Target, an Actinomycetota carboxymuconolactone decarboxylase-like domain-containing protein: MARIEPLTEPYPGREGALLRAMMPPGVEPITLFRVLARNPTMTRAMHGWGSYELSRELSVGLREREIVILRTCAACGCEYEWGVHVAFFAGRAGLTPAQITSLTAGEAGDPCWDDEGERLLIRAVDALHRDGDIGEELWSRLAARFTEPQLLDVVLLCGWYHAISFLARTLRLEPEPGAPHFADAALGALAAGVPRTAAS

Starting design, a 78-residue minibinder: DDEVDEFAKIIKEFGKTLSDKEVLQILIQEVFKRHGLGTSFEAMVLLFEIIDALMEDEDNEFDEVVERLYELLVSAIF

The predicted pose of the binder on its target:
Amino acid sequence: MARIEPLTEPYPGREGALLRAMMPPGVEPITLFRVLARNPTMTRAMHGWGSYELSRELSVGLREREIVILRTCAACGCEYEWGVHVAFFAGRAGLTPAQITSLTAGEAGDPCWDDEGERLLIRAVDALHRDGDIGEELWSRLAARFTEPQLLDVVLLCGWYHAISFLARTLRLEPEPGAPHFADAALGALAAGVPRTAAS
Amino acid sequence: DDEVDEFAKIIKEFGKTLSDKEVLQILIQEVFKRHGLGTSFEAMVLLFEIIDALMEDEDNEFDEVVERLYELLVSAIF
């Protein structure tokens, strides 16, 4: 049950104006936006940053971006945001089912990864999540593979999706209707109840 | 495929005269009409897949419209 009720139609004045500005016409805003719009000033500020993170101006490509996002959301246990990104981007990013499973519940060393740069991104997310930092050896490998603008984007993608994950989890957001769940990523592992994706 | 081509025709017909949001409204209505979807989220996911397929086109003017539509769709999520 959501801790802060999402706005429902009809949307009130300032909040409604914000949602209409952010959304294509004729569609209901996602639950995250309908909750955040209860603070419209904050949400307007967040929208500018969030739009950059998903824009084609980002210095890493769609595949690298989604590896970082999906790994971050999985590490945070954030099924809501993970599901949004799997639905919108995983197919276009060329992520195989095995790679989605690896991002969700596996590790950089899994055999489904054959690009060292991608393994380094997974390790970078894990280090940032665990330590809030990246150690010298991993940093040296990242800096040999990625440009300075790309390194800035990777670190900030991880930070941004931690913030989104805190919001979605703390506020108890339910997955969007039709969005994948963590258990769906296990590719049919669910017939006998839903295991947690991380050991507790 | 045939659906991607139909959406390209809509964008080419309206993309120079209507605003990007008006074009998106037409496209979203067409997704609902063709697919009978129950939720806006599912409609947006389908439209995004179509827009994304169109971004492989090498027509520069068409690509600029499609890129703006893409940006409007992705700005609807985080």

The site centered on a largely hydrophobic pocket lined by target L32, F33, M46, W160 and I164, which held the binder's C-terminal F78. Nearby, target I30, V84, A87, F88 and F89 formed a nonpolar surface for binder I77 and the helix 3 residues F41, V45 and F48. Binder helix 2 lay along the target loop from M23 to E28, while acidic binder side chains faced target R56 and R92.

All structures and binding effects described here were computed, not measured, and experiments might disagree with them. Every mutation was in the binder, and each variant was made from and compared with the running best, initially the starting design.

## Variant 1: V74L and F78L

V74L with F78L left predicted affinity about the same. In binder helix 4, L74 covered target L54 and F89 as valine had. Binder L78 still met target L32, F33 and I164 but no longer reached L36, M46, H47, G50 or W160. Its backbone kept the hydrogen bond to target H85 and added one to Y161, which may have offset the less complete filling of the pocket. Neither mutation was kept.

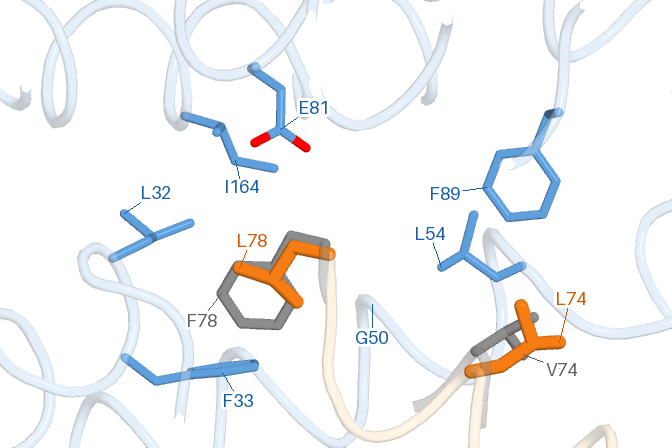
F78L and V74L near target L32, F33, L54, F89 and I164, with old side chains in gray, new ones in orange and target residues in blue. Only one of the repeated predictions is pictured each time, with dashes for its possible hydrogen bonds; the description keeps to bonds found in a majority of the models.

## Variant 2: S40D and E56D

With S40D and E56D, the binder was about as likely to bind, by the model. Binder D40 retained serine's contacts with target V27 and E28, including the hydrogen bond to the E28 backbone, although it brought two negative charges close together. Shortening binder E56 removed its salt bridge to target R92, suggesting that this ion pair contributed little. The starting design remained the running best.

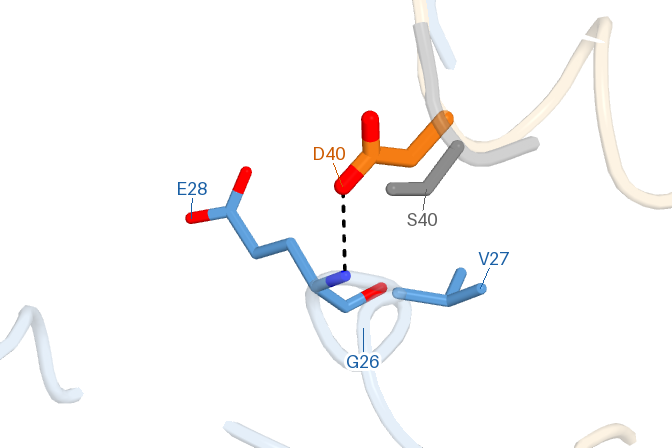
S40D beside target G26, V27 and E28.

## Variant 3: A76M

A76M was predicted to bind more tightly. This helix 4 position touched target M23 and P24 both before and after, but the longer, flexible methionine plausibly fitted that nonpolar stretch more fully. Binder Q25 also gained a hydrogen bond to the target P25 backbone, and binder E42 shifted from target G178 to P177. Binder K21 and S40 lost contact with target P25 and V27, respectively. A76M was carried forward in the new running best.

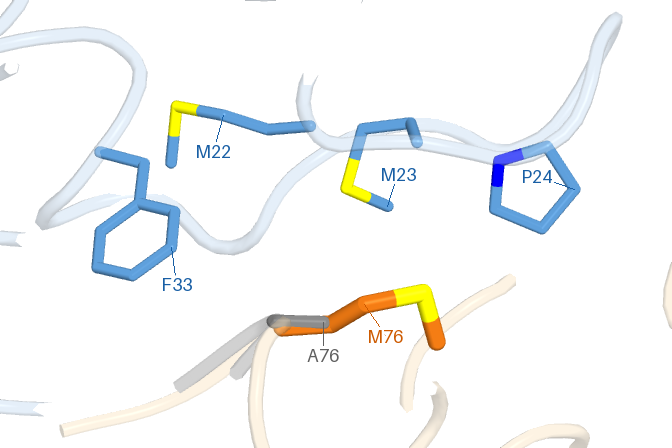
A76M among target M22, M23, P24 and F33.

## Variant 4: F41L

Predicted affinity was lower with F41L. Near the start of binder helix 3, the phenyl ring had spanned target I30, V84, A87, F88, E176 and A179, whereas leucine reached only F88 and A179. The neighbors loosened too: binder S40 lost its hydrogen bond to target E28, and binder E42 left target P177. Hydrophobicity alone thus seemed insufficient where a broad ring had bridged separate segments of the target. The mutation was discarded.

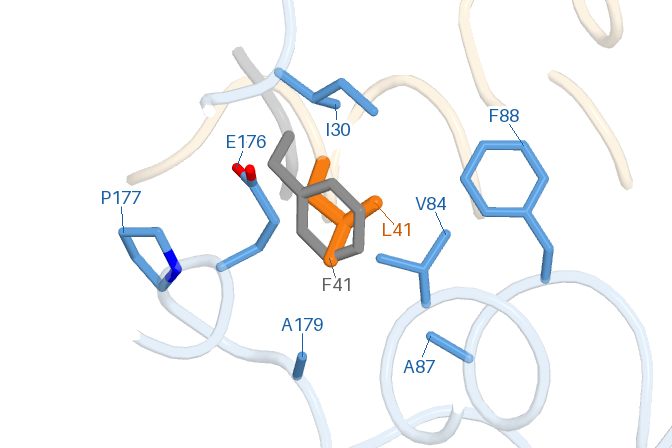
F41L with target I30, V84, A87, F88, E176 and A179.

## Variant 5: L46H and F78L

Combining L46H and F78L made no appreciable difference to predicted affinity. Binder position 46, in helix 3, had no persistent target contact as either residue. Binder L78 again occupied only the part of the pocket formed by target L32, F33 and I164, with its backbone still bonded to target H85. A smaller nonpolar side chain appeared tolerable here, but the running best was unchanged.

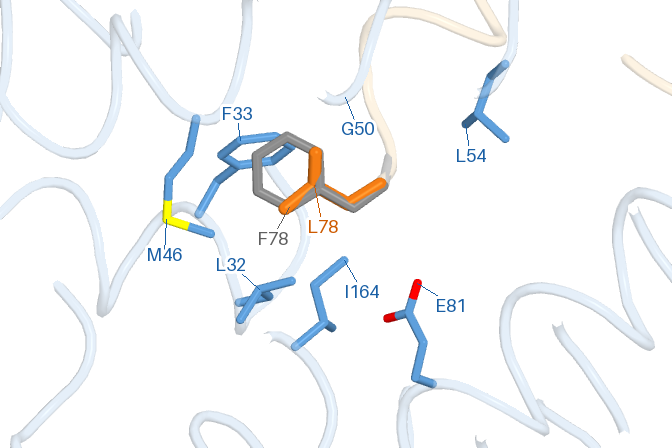
F78L surrounded by target L32, F33, M46, G50 and I164.

## Variant 6: L24V and Q25I

L24V and Q25I together were predicted to destabilize the complex greatly. In binder helix 2, L24 had rested on target P24, while Q25 had lain against target P25 and hydrogen-bonded to its backbone. Neither replacement held a contact, and binder K21 lost its hydrogen bonds to the backbone of target R20 and A21. Valine has less reach, isoleucine cannot form a side-chain hydrogen bond, and both are β-branched residues less suited to helices. Any of these could have contributed, and the pair was dropped.

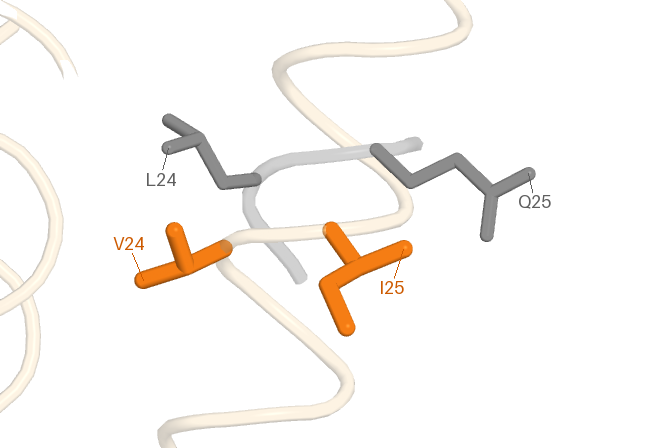
Q25I and L24V, with the old binder superimposed on the new pose and no target residue near enough to draw.

## Variant 7: D1S and L46I

The D1S and L46I variant was predicted to bind about as tightly as the running best. Neither the binder's N-terminal residue nor its position 46 engaged the target consistently, before or after. The loss of a charge and the exchange of similar nonpolar side chains presumably mattered little for that reason, and neither was retained.

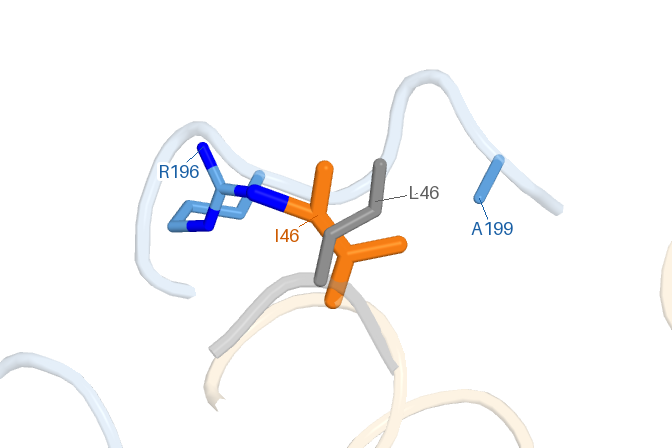
L46I near target R196 and A199.

## Variant 8: I28L and I77Y

I28L with I77Y made the design less likely to bind, by the model. Binder L28 preserved the contact with target V27. In the binder's C-terminal loop, I77 had nestled among target I30, V84, F88 and F89, but tyrosine kept only I30 and F88. Hydrogen bonds from binder K21 to target R20 and from binder S40 to target E28 also disappeared. The bulkier, hydroxyl-bearing ring may have fitted this nonpolar surface poorly, although its effect was not separated from that of I28L. Both were discarded.

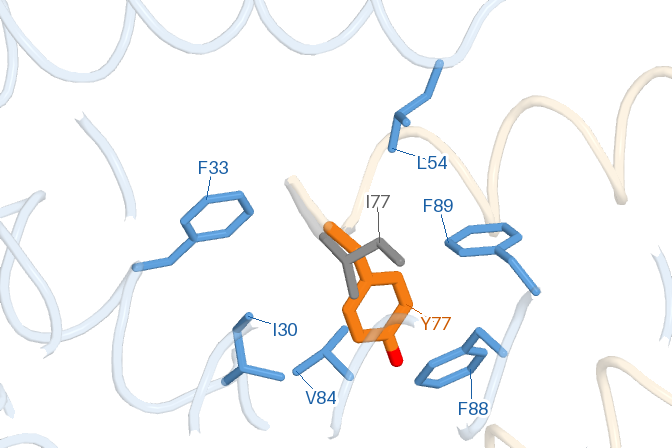
I77Y among target I30, V84, F88 and F89.

## Variant 9: L37Y

L37Y was predicted neither to stabilize nor to destabilize the complex. The position lay in the binder loop preceding helix 3, and neither leucine nor tyrosine made lasting contact with the target. The added ring and hydroxyl apparently found no partner, and leucine stayed.

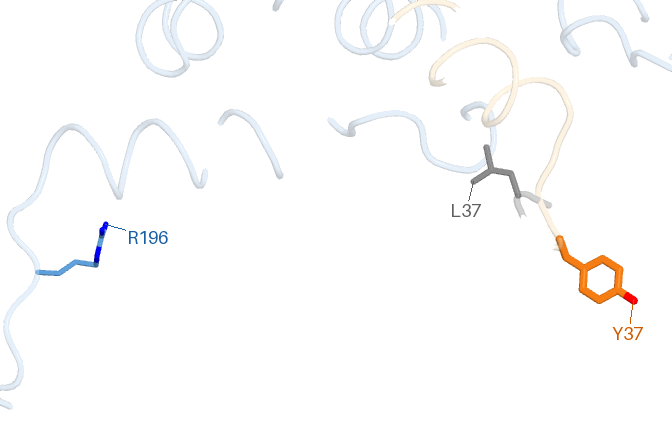
L37Y shown with target R196.

## Variant 10: D52L and E71D

Predicted affinity was essentially unchanged by D52L and E71D. In binder helix 3, L52 still lay against target R92 but could not form aspartate's salt bridge, and binder E56 paired with that arginine instead. In helix 4, binder D71 formed a salt bridge with target R56, where glutamate had lacked a regular partner. These exchanges may have balanced, or each may have been worth little. Neither mutation was adopted.

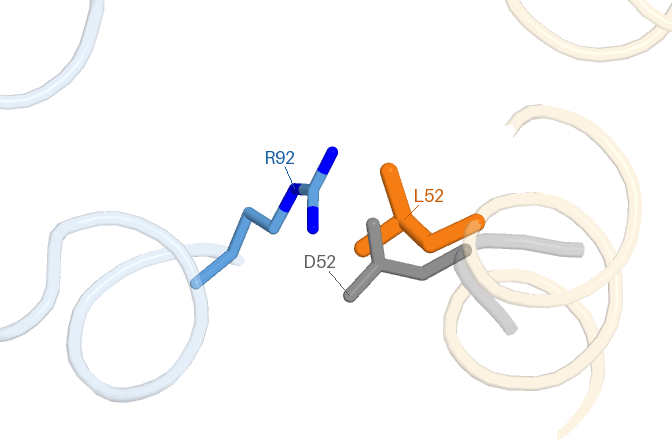
D52L beside target R92.

## Variant 11: V45F

The V45F variant was predicted to bind more weakly. Binder F45 kept valine's contacts with target A87 and F88 and extended to G193, V194 and P195. However, binder F41, one helical turn away, lost contact with target A87. The larger side chain may have crowded an already well-fitted patch, so that touching more of the target brought no benefit. Valine was retained.

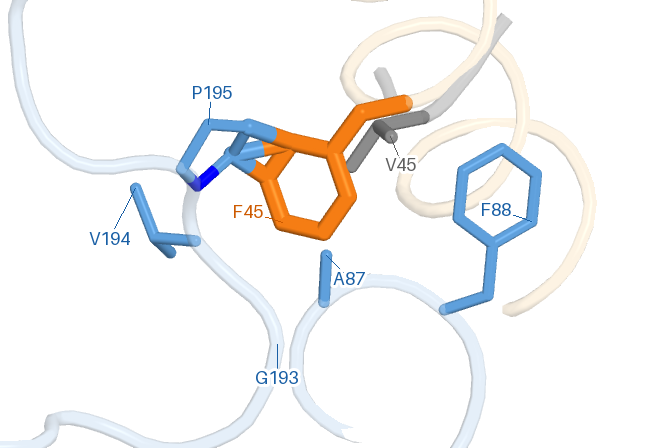
V45F with target A87, F88, G193, V194 and P195.

## Variant 12: F41M and M55F

With F41M and M55F, the design was far less likely to bind, by the model. No reliable bound arrangement emerged, so the new contacts could not be described. Beforehand, binder F41 had been seated against the target patch around V84 and F88, while binder M55 had only grazed target R56 and R92. Losing the ring at position 41 was a plausible cause, given F41L, but M55F may also have contributed. The running best stood.

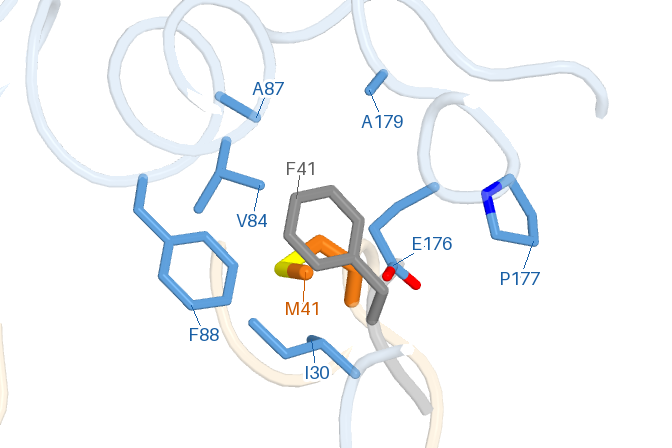
F41M with target I30, V84, A87, F88, E176 and A179.

## Variant 13: E42V and F78H

Predicted affinity was much lower for E42V with F78H. Binder E42 had touched target P177, and binder F78 had filled the pocket containing target F33, W160 and I164, but the variant could not be placed on the target with confidence. Since leucine had been tolerated at position 78, burying histidine's polar ring seemed a likelier problem than its smaller size. An effect of the β-branched valine in helix 3 could not be excluded. Neither mutation was kept.

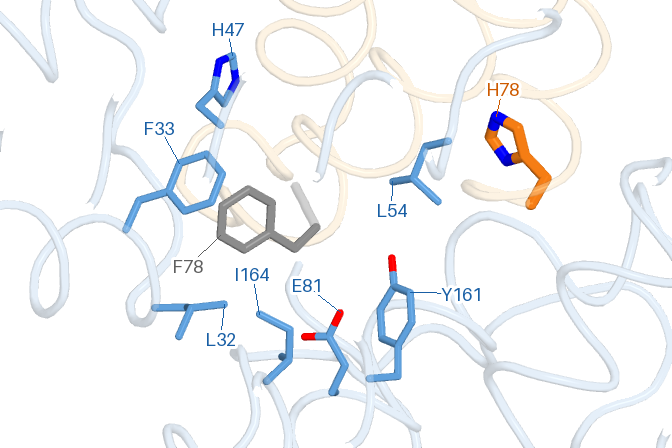
F78H near target L32, F33, H47, Y161 and I164, with the variant superimposed on the earlier design's pose.

## Variant 14: F41V and L46W

F41V plus L46W was predicted to bind much more weakly. Binder V41 retained target F88 and E176 but lost I30, V84, A87 and A179, while binder W46 reached target R196 from a previously unengaged position. Valine was probably too short to replace the ring, although the bulky tryptophan may have carried its own cost. The pair was dropped.

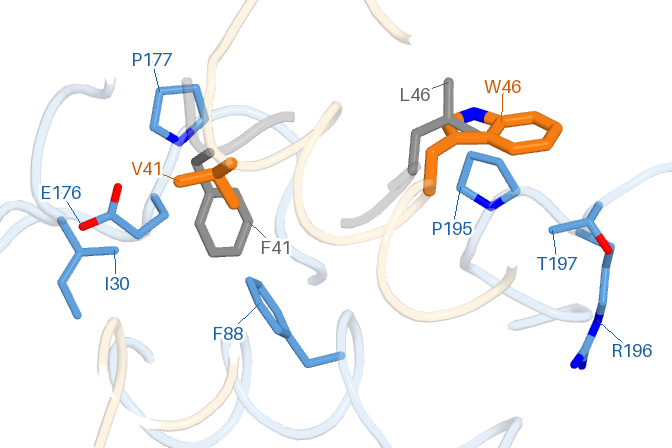
F41V and L46W with target I30, F88, E176 and R196.

## Variant 15: D52A and E71R

D52A and E71R left the design about equally likely to bind, by the model. Binder A52 touched target R92 without the former salt bridge, and that arginine gained a contact with binder F48 and a hydrogen bond to the binder E49 backbone. Binder R71 only brushed target E57. The charge at position 52 again appeared dispensable, but the running best did not change.

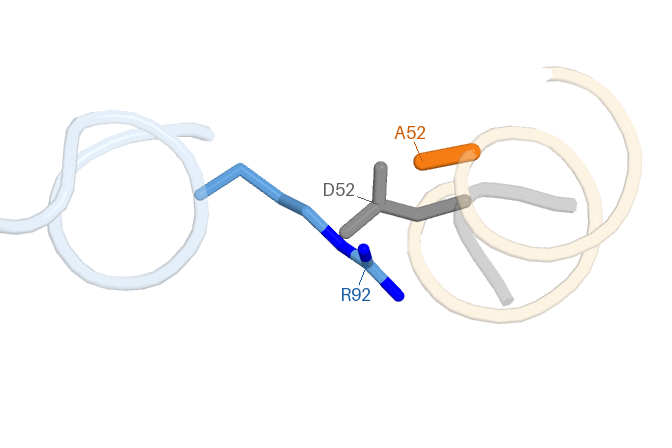
D52A next to target R92.

## Variant 16: E49Q and E71L

Little changed in predicted affinity with E49Q and E71L. Binder position 49, in helix 3, traded a glancing contact with target R196 for one with A87. Binder L71, like the glutamate before it, made no sustained contact. Neither negative charge seemed important to the interface, and neither mutation was carried forward.

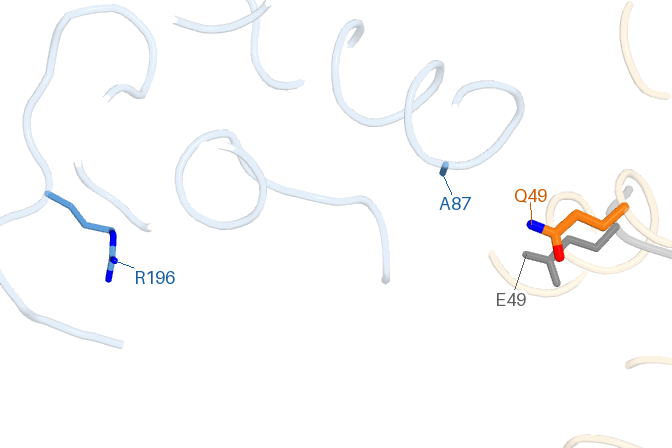
E49Q with target A87 and R196.

## Variant 17: F41G and E67W

F41G with E67W was predicted to destabilize the complex severely. Without a side chain, binder position 41 kept only a faint contact with target F88, and glycine may also have loosened helix 3. Binder E42 left target P177, and binder Q25 lost its hydrogen bond to target P25. In helix 4, binder W67 lay more fully against target R56 than glutamate had. Although the mutations were not separated, the result agreed with every other replacement of F41, and both were discarded.

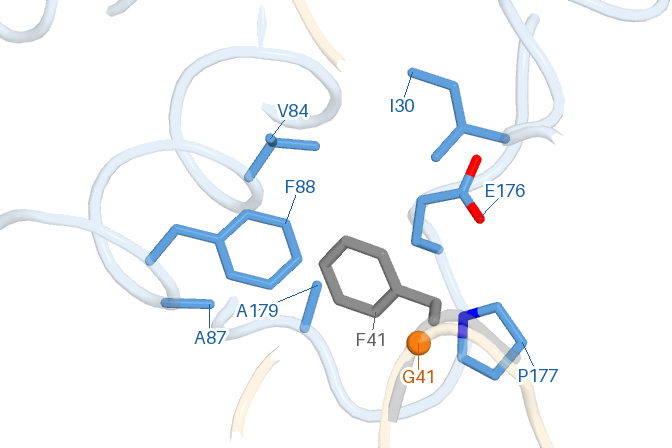
F41G with target I30, V84, A87, F88, E176 and A179.

## Variant 18: D52S and E71Y

Predicted affinity was higher with D52S and E71Y. Binder S52 gave up the salt bridge but stayed in contact with target R92. Binder Y71 settled against target S55, which glutamate had not engaged, and binder M44 regained contact with target V27. The tyrosine ring may have usefully extended the interface, since variants with aspartate, arginine or leucine there had been neutral. Neither mutation was tested alone, however, so the gain belonged to the pair, and both were kept.

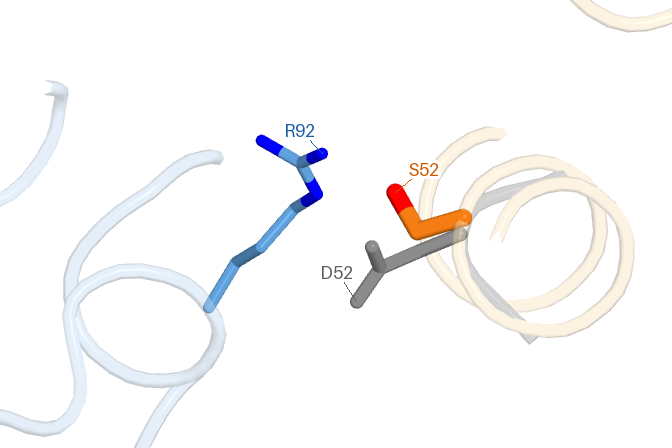
D52S alongside target R92.

## The resulting design

The overall best was variant 18, carrying A76M, D52S and E71Y: DDEVDEFAKIIKEFGKTLSDKEVLQILIQEVFKRHGLGTSFEAMVLLFEIISALMEDEDNEFDEVVERLYYLLVSMIF

It was predicted to bind far more tightly than the starting design, and its interface was modelled with confidence.

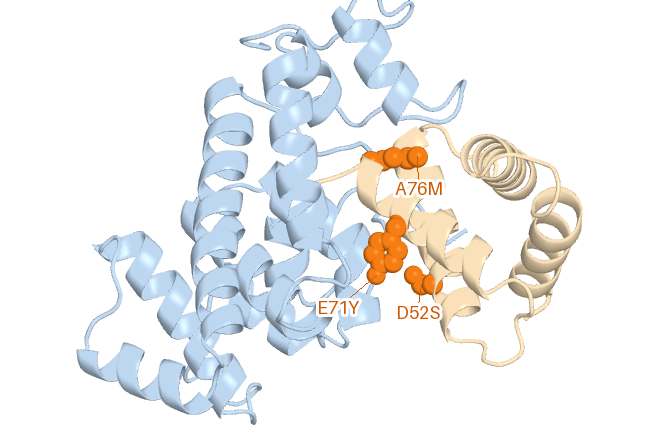
The final complex, with the target in pale blue, the binder in pale orange and the side chains changed by D52S, E71Y and A76M as orange spheres.

Overall, the predictions favored a closely fitted hydrophobic interface. At binder position 41 they preferred phenylalanine across the target patch around V84 and F88, as every variant replacing it fared worse. Position 78 suited a nonpolar side chain, phenylalanine or leucine, in the pocket by target F33 and I164, whereas the variant with histidine there fared far worse. Compact aliphatic side chains were favored over larger rings at binder V45 and probably I77, while methionine outperformed alanine at position 76 against target M23 and P24.

Around this core, the predictions favored keeping binder L24 and Q25 together, offering nonpolar reach and a hydrogen bond donor to the target's proline-containing loop, and avoiding the β-branched pair there. They also favored a small polar S52 by target R92 combined with an aromatic Y71 by target S55. Rearranging salt bridges to target R56 and R92, or changing residues that stayed clear of the target, offered little predicted benefit.